Shaping a helical minibinder against a bacterial RCK domain

The target is a bacterial RCK N-terminal domain-containing protein, or possibly one domain of it: MKSLIIGSSNNLKKISELLIEKIDDLFFLNSEQFKFSSWAALNRDNVTFYNGEAKEIDTLLKAGLEDSDIIIIDMGDDAESLFVAQKCNINLSNAIFIILEDMSISDIFEDLGFIILDSSNLTLDKVVKYIEKFK

The starting binder is a 69-residue minibinder: MSRRRRRRDDEDDEELTRKLEKILIMIDKLLDYVERRPSDVAVKVIDMLEDYYDELKEELERRLRRRRR

In silico complex, binder last:
Amino acid sequence: MKSLIIGSSNNLKKISELLIEKIDDLFFLNSEQFKFSSWAALNRDNVTFYNGEAKEIDTLLKAGLEDSDIIIIDMGDDAESLFVAQKCNINLSNAIFIILEDMSISDIFEDLGFIILDSSNLTLDKVVKYIEKFK
Amino acid sequence: MSRRRRRRDDEDDEELTRKLEKILIMIDKLLDYVERRPSDVAVKVIDMLEDYYDELKEELERRLRRRRR
């Protein structure tokens, strides 16, 4: 199972630390200015780091979008997270998890097939449940 | 083979058309939402999706113009 992790939020780091034992391959994508050295605990043989602009489809493809079973997004801005999620969705039909601060809009995106995680009350049950379906 | 490349091009155009349709569906849903509940997030997503829609539509139009020989 391969996961693509897009963004640099603390919530995303926490999720990644829990997933690293459950996922065969983790791919991280963040901006060219982000230094993954701050996430050194995640630097393992099954982890790959990419720097690039996640709003660009070519960057998403280079980060392994087409091979990813799970995509988890937190751009630090809800509109950017939702936009990147839609670019992933129109190019692939995979499980896309979006961490949002404003949950008032979540129903519309859940109707479109996205899985929404509440930034203020983050639980991993939805992600873990999805991973367990592959077993 | 020339015929095989044309069939592949037709499949790529159909794929791009499907992407355009997915974008419109999301824009329509977000517009309906904003009519009932103001949302700065929804407005920003609509704006970005409209820009992406225009980008893909221009790419499709470029492909169709190349084929009109």
């Amino acid at each position: 199972m391969k996961s693509l992790i897009i963004g640099s939020s603390n919530n995303l780091k926490k999720i990644s630390e829990l997933l690293i034992e459950k996922i065969d391959d983790l791919f991280f994508l963040n901006s060219e200015q982000f230094k993954f050295s701050s996430w050194a605990a995640l630097n393992r043989d099954n982890v790959t780091f990419y720097n690039g602009e996640a709003k660009e489809i070519d960057t998403l493809l280079k980060a392994g979008l087409e091979d990813s079973d799970i995509i988890i997004i937190d751009m630090g801005d809800d509109a950017e997270s939702l936009f990147v999620a839609q670019k992933c969705n129109i190019n692939l039909s995979n499980a896309i998890f979006i961490i949002l601060e404003d949950m008032s809009i979540s129903d519309i995106f859940e109707d479109l097939g996205f899985i929404i995680l509440d930034s203020s009350n983050l639980t991993l049950d939805k992600v873990v449940k999805y991973i367990e379906k592959f077993k | 083979m020339s015929r095989r490349r044309r069939r592949r091009d037709d499949e790529d155009d159909e794929e791009l058309t499907r992407k355009l349709e997915k974008i419109l569906i999301m824009i329509d849903k977000l517009l309906d939402y904003v009519e009932r509940r103001p949302s700065d997030v929804a407005v920003k997503v609509i704006d970005m999706l409209e820009d992406y829609y225009d980008e893909l539509k221009e790419e499709l139009e470029r492909r169709l113009r190349r084929r009109r020989r």

The site is largely helical. One stretch of the target presents Asp78, Ala79, Leu82, Phe83, Gln86, Lys87, Ile90 and Asn91, and another presents Ser104, Ile105, Asp107, Ile108, Phe109 and Leu112. The binder lays two helices across this surface, the first running from Lys19 near the target's Ile90 to Tyr33 near its Ile108, the second returning from Val41 near the target's Asp78 to Tyr52 near its Phe83. All structures and binding effects described here are computed, not measured.

What happens if the binder's isoleucine 23 goes to methionine and tyrosine 52 to leucine? Predicted affinity falls. Met23 meets the target's Ile90 just as isoleucine does. Tyr52 spans the target's Phe83, Lys87 and Ile90, whereas the shorter leucine keeps Phe83 and Lys87 but loses Ile90. Other contacts shift too, with the binder's Met26 leaving the target's Phe109 and Phe114 for Ile90. A broad ring may cover this patch better than leucine, though either substitution could be responsible. The starting design remains the running best.

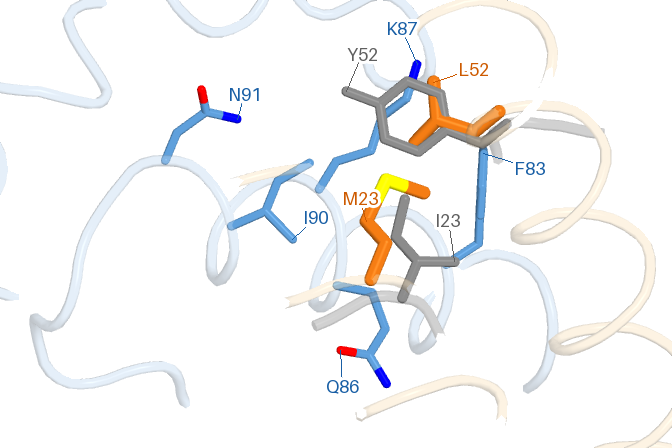
Tyrosine 52 to leucine and isoleucine 23 to methionine near the target's Phe83, Lys87 and Ile90, with old side chains gray, new ones orange and target residues blue. These views use one predicted model apiece and draw its polar contacts as dashes; the description keeps to bonds found in a majority of the models.

How does the binder fare with alanine 42 to valine and leucine 49 to arginine? It is predicted to bind far more weakly, and both substitutions are set aside. No reliable bound arrangement emerges, so only the old contacts can guide us. Ala42 merely grazes the target's Ile105, while Leu49 rests against its Phe83 and Gln86. Burying a charge beside that phenylalanine is a plausible cost, although this pair alone cannot establish it.

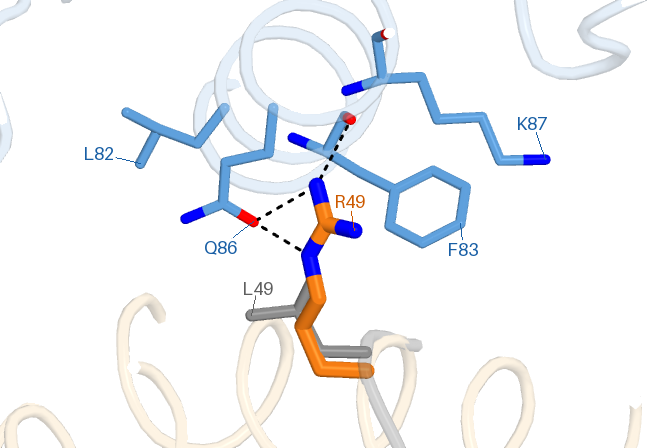
Leucine 49 to arginine, with the target's Leu82, Phe83, Gln86 and Lys87.

And if alanine 42 to valine is paired with tyrosine 52 to tryptophan? The modelled interaction gets stronger. Valine's extra methyl groups turn a glancing approach to the target's Ile105 into nonpolar contact with both Ile105 and Phe109. Trp52 lays a larger ring over the same target residues as tyrosine, Phe83, Lys87 and Ile90. The binder's Tyr33 and Arg37 also gain hydrogen bonds, to the target's Asp107 and Ser104 backbone respectively, although Met26 loses some nonpolar contact. The credit cannot be divided, but valine's presence here points to Arg49 as the likely trouble in the previous design. This becomes the running best, carrying Val42 and Trp52 forward.

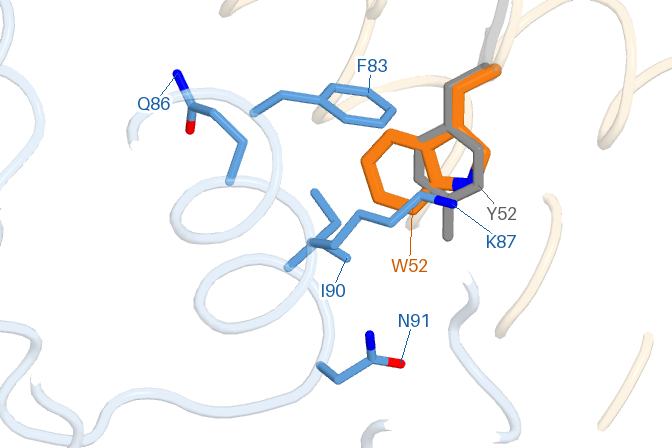
Tyrosine 52 to tryptophan, with the target's Phe83, Gln86, Lys87 and Ile90.

What comes of arginine 4 to methionine with methionine 48 to leucine? Predicted affinity is about the same, and the running best stands. Position 4 has no lasting contact with the target in either form. Met48 lies across the target's Ala79, Glu80 and Phe83, and leucine retains only Phe83. Nonpolar contact with that ring may be most of what this position needs to supply.

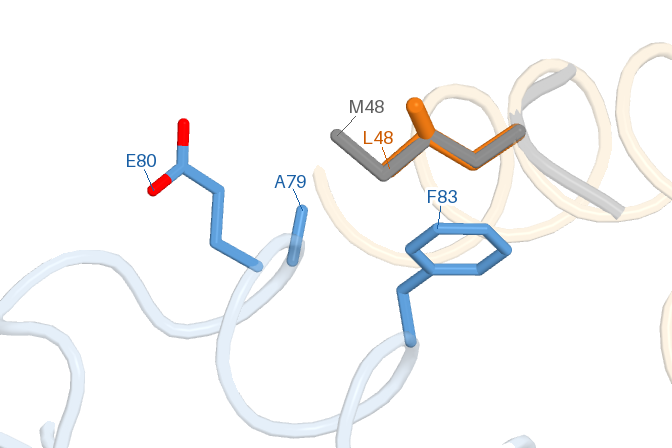
Methionine 48 to leucine, with the target's Ala79, Glu80 and Phe83.

Now take leucine 30 to methionine and valine 45 to proline: what follows? The calculation strongly disfavors this design, which is dropped. It cannot be placed on the target with any certainty. In the running best, Leu30 touches the target's Phe109, and Val45 sits against its Ala79 and Leu82. Proline lacks the backbone hydrogen that a helix uses for bonding, so distortion of the second helix is the natural suspicion, though Met30 is not cleared.

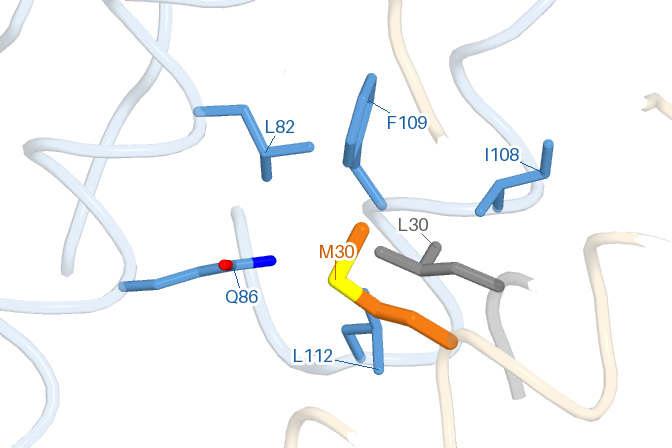
Leucine 30 to methionine, with the target's Leu82, Ile108, Phe109 and Leu112.

What about methionine 26 to serine together with lysine 44 to leucine? Predicted affinity falls steeply, again without a trustworthy model of the complex, and neither substitution is kept. Met26 ordinarily lies against the target's Gln86, and Lys44 against its Ala79, close to the acidic Asp77. Serine may leave a gap where a long side chain belongs, and leucine removes a positive charge from an acidic neighborhood. Either or both could matter.

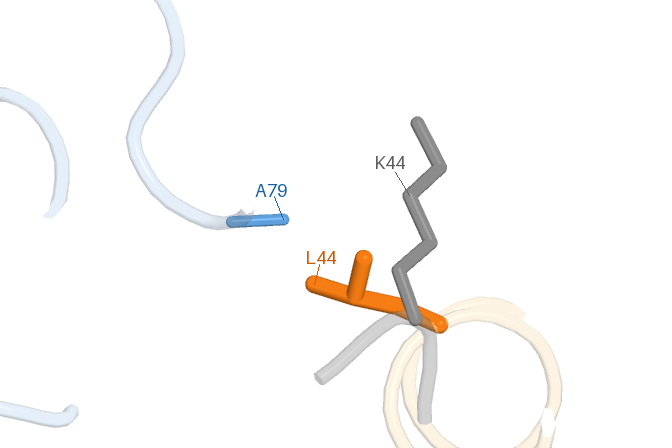
Lysine 44 to leucine beside the target's Ala79, with the variant overlaid on the earlier design's pose.

Where do lysine 29 to isoleucine and valine 45 to leucine lead? This design is predicted to bind more tightly. Lys29 only brushes the target's Leu112, whereas Ile29 settles against Ile108, one hydrocarbon side chain meeting another. Leucine at 45 reaches farther than valine, giving up the target's Ala79, keeping Leu82 and adding the rings of Phe83 and Phe109. It thus bridges both stretches of the site. Better burial of nonpolar surface probably explains the gain, though neither substitution is tested alone. Ile29 and Leu45 join Val42 and Trp52 in the new running best.

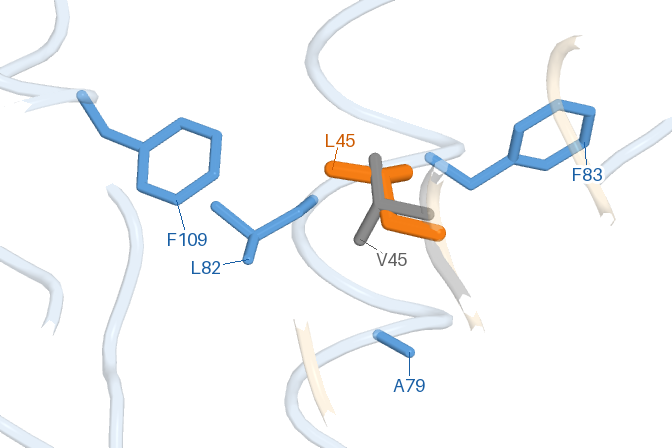
Valine 45 to leucine, with the target's Ala79, Leu82, Phe83 and Phe109.

What do tyrosine 33 to valine and leucine 45 to isoleucine do? The modelled interaction gets weaker, so the running best is retained. Val33 still touches the target's Ile108, but has no hydroxyl to hydrogen-bond with Asp107. Ile45 keeps the target's Leu82 and Phe109 while trading Phe83 for Ala79. Like the original valine, it branches close to the backbone and misses Phe83, suggesting that shape matters here as well as size. The lost hydrogen bond is an equally plausible contributor.

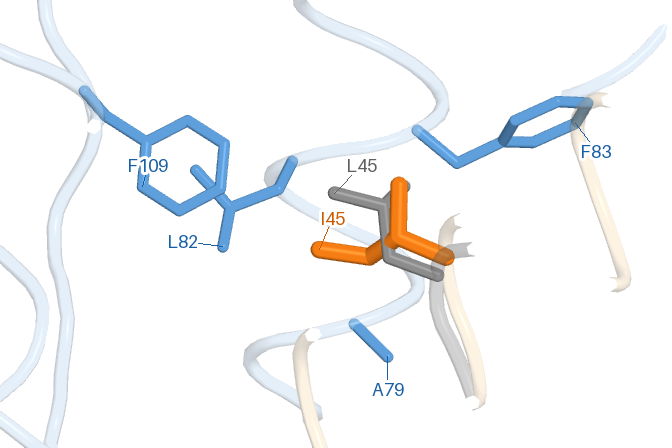
Leucine 45 to isoleucine, with the target's Ala79, Leu82, Phe83 and Phe109.

Suppose methionine 26 goes to glutamine and leucine 31 to glutamate: how does the prediction respond? It hardly moves, and neither substitution is adopted. Gln26 stays against the target's Gln86 and adds a hydrogen bond to it, while position 31 stays clear of the target throughout. A new hydrogen bond need not pay, perhaps because both amides must give up water to form it. Meanwhile the binder's Trp52 loses a contact it has with Gln86 in the running best, and Ile29 gains the target's Leu112.

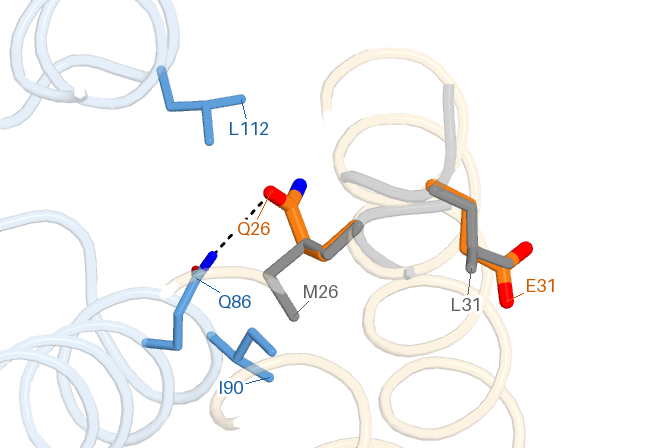
Methionine 26 to glutamine and leucine 31 to glutamate, with the target's Gln86, Ile90 and Leu112.

Is the answer different when methionine 26 to glutamine comes with arginine 66 to glutamate? Predicted affinity again holds level, and the running best stays. Position 66 does not engage the target with either charge. This time Gln26 only skims the target's Gln86 and Leu112, so its hydrogen bond is not a dependable feature. Position 26 appears to accept a polar side chain of roughly methionine's length, which leaves shortness, or the accompanying Leu44, as possible explanations for the serine design's result.

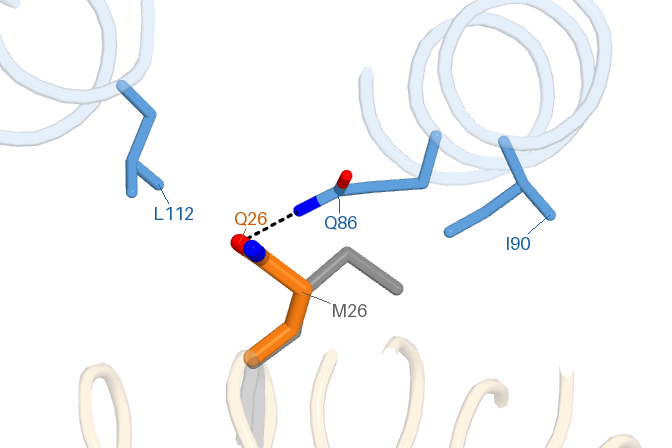
Methionine 26 to glutamine, with the target's Gln86, Ile90 and Leu112.

What is the effect of leucine 30 to isoleucine plus methionine 48 to arginine? The binder is predicted to bind more weakly, and the pair is discarded. Ile30 keeps the target's Phe109 and adds Leu112. Arg48 keeps Phe83 but loses Ala79 and Glu80. Leucine loses those same contacts without apparent cost, so that loss is a poor explanation. More suggestively, the binder's Lys44 loses its salt bridge to the target's Asp77. A second positive charge one helical turn away may disturb it, although Ile30 could also contribute.

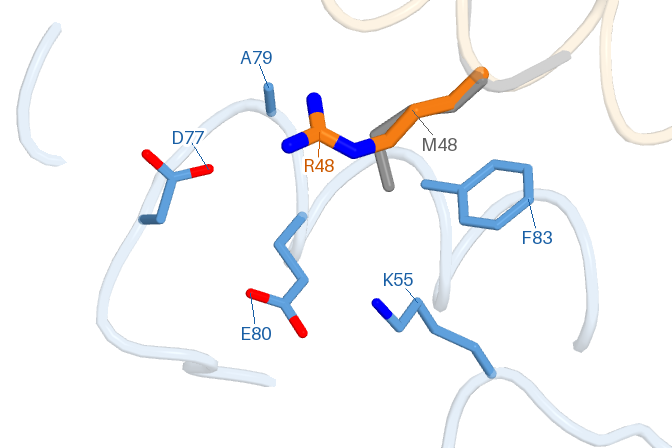
Methionine 48 to arginine, with the target's Lys55, Asp77, Ala79, Glu80 and Phe83.

How do arginine 37 to serine and leucine 45 to glycine play out? The modelled interaction gets much weaker, leaving the running best in place. From the loop between the binder's helices, Arg37 hydrogen-bonds to the backbone of the target's Ser104 and forms a salt bridge with Asp107. Serine does neither. Gly45 gives up the target's Leu82, Phe83 and Phe109 and scarcely reaches Ala79. The design probably suffers from both a lost polar anchor and a hollow in its hydrophobic center, and glycine may also loosen the helix.

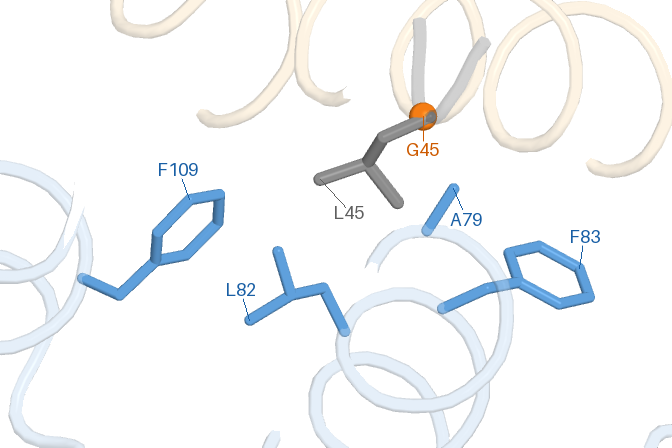
Leucine 45 to glycine, with the target's Ala79, Leu82, Phe83 and Phe109.

What if tyrosine 33 goes to leucine and tryptophan 52 to tyrosine? Predicted affinity drops sharply, and neither is carried forward. Leu33, like valine before it, retains the target's Ile108 but cannot hydrogen-bond to Asp107. Tyr52 holds the target's Phe83, Lys87 and Ile90 but loses Gln86, and the binder's Val42 slips off Phe109. Those last two contacts also vanish in other designs at little predicted cost, so the contacts do not fully explain the size of the fall. The result is consistent with a preference for tyrosine at 33 and the larger ring at 52, without separating them.

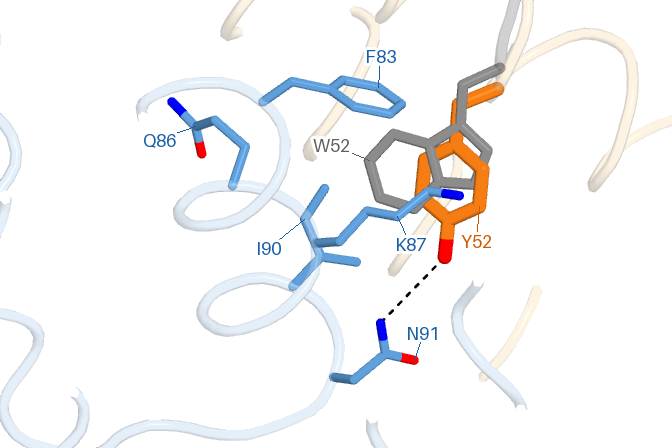
Tryptophan 52 to tyrosine, with the target's Phe83, Gln86, Lys87 and Ile90.

What does the calculation make of leucine 16 to isoleucine and valine 41 to isoleucine? It has no clear preference, so the running best is unchanged. Position 16 makes no sustained target contact. Ile41 keeps valine's contacts with the target's Asp78, Ala79 and Ile105 and extends to Asp102, while the neighboring Val42 loses Ile105. Extra hydrocarbon beside a charged residue probably buys little.

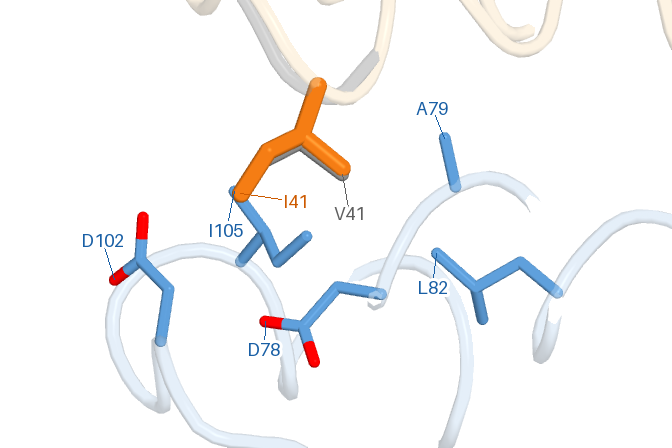
Valine 41 to isoleucine, with the target's Asp78, Ala79, Asp102 and Ile105.

And arginine 8 to glutamate with methionine 48 to leucine? The modelled interaction is essentially as strong as before, and the pair is not taken up. Position 8 is off the interface in both forms. Leu48 touches the target's Ala79 and Phe83 but not Glu80, and the binder's Val42 loses Phe109. As earlier, leucine seems an adequate nonpolar substitute for methionine here.

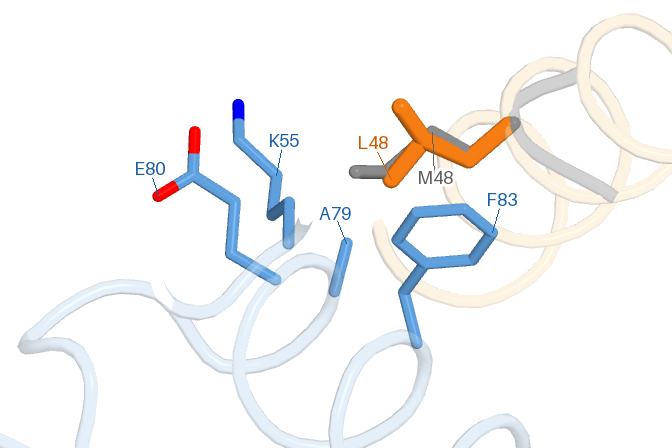
Methionine 48 to leucine, with the target's Lys55, Ala79, Glu80 and Phe83.

What happens with lysine 19 to glutamate and isoleucine 23 to valine? Predicted affinity shows no real change, and the running best stands. Lys19 lies against the target's Ile90 and hydrogen-bonds to Asn91, whereas glutamate only brushes them. The shorter Val23 likewise all but loses Ile90. Since these contacts fade without a clear penalty, this end of the first helix probably contributes little.

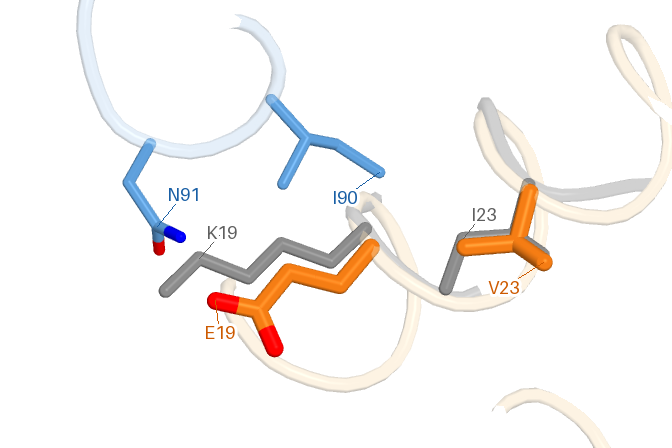
Lysine 19 to glutamate and isoleucine 23 to valine, with the target's Ile90 and Asn91.

The best design overall combines lysine 29 to isoleucine, alanine 42 to valine, valine 45 to leucine and tyrosine 52 to tryptophan. It is predicted to bind more tightly than the start, with a confidently modelled interface: MSRRRRRRDDEDDEELTRKLEKILIMIDILLDYVERRPSDVVVKLIDMLEDWYDELKEELERRLRRRRR

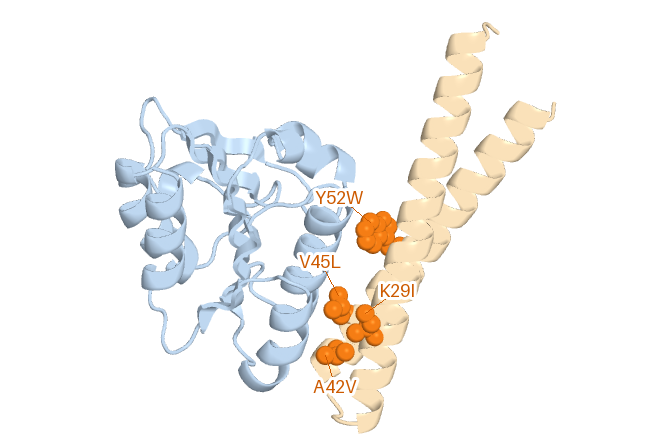
The whole final complex, with the target pale blue, the binder pale orange and side chains that differ from the start as orange spheres.

So what does this target want? Bearing in mind that the substitutions come in pairs, the predictions favor a hydrophobic center, with the binder's Leu45 bridging the target's Leu82, Phe83 and Phe109. Around it belong Val42 against Ile105 and Phe109, Leu30 against Phe109, Ile29 against Ile108, Leu49 and a methionine or leucine at 48 against Phe83, and the broad ring of Trp52 across Phe83, Lys87 and Ile90. At the rim, they favor keeping polar partners for the target's acids: the binder's Tyr33 and Arg37 for Asp107, and Lys44 for Asp77.

Binder positions 19, 23 and 41 appear more forgiving, 26 accepts methionine or glutamine, and the changes tried away from the interface make little predicted difference. The calculations argue against designs with proline, glycine or isoleucine at 45, arginine at 48 or 49, smaller side chains at 33 or 52, serine at 37, or serine at 26 combined with leucine at 44.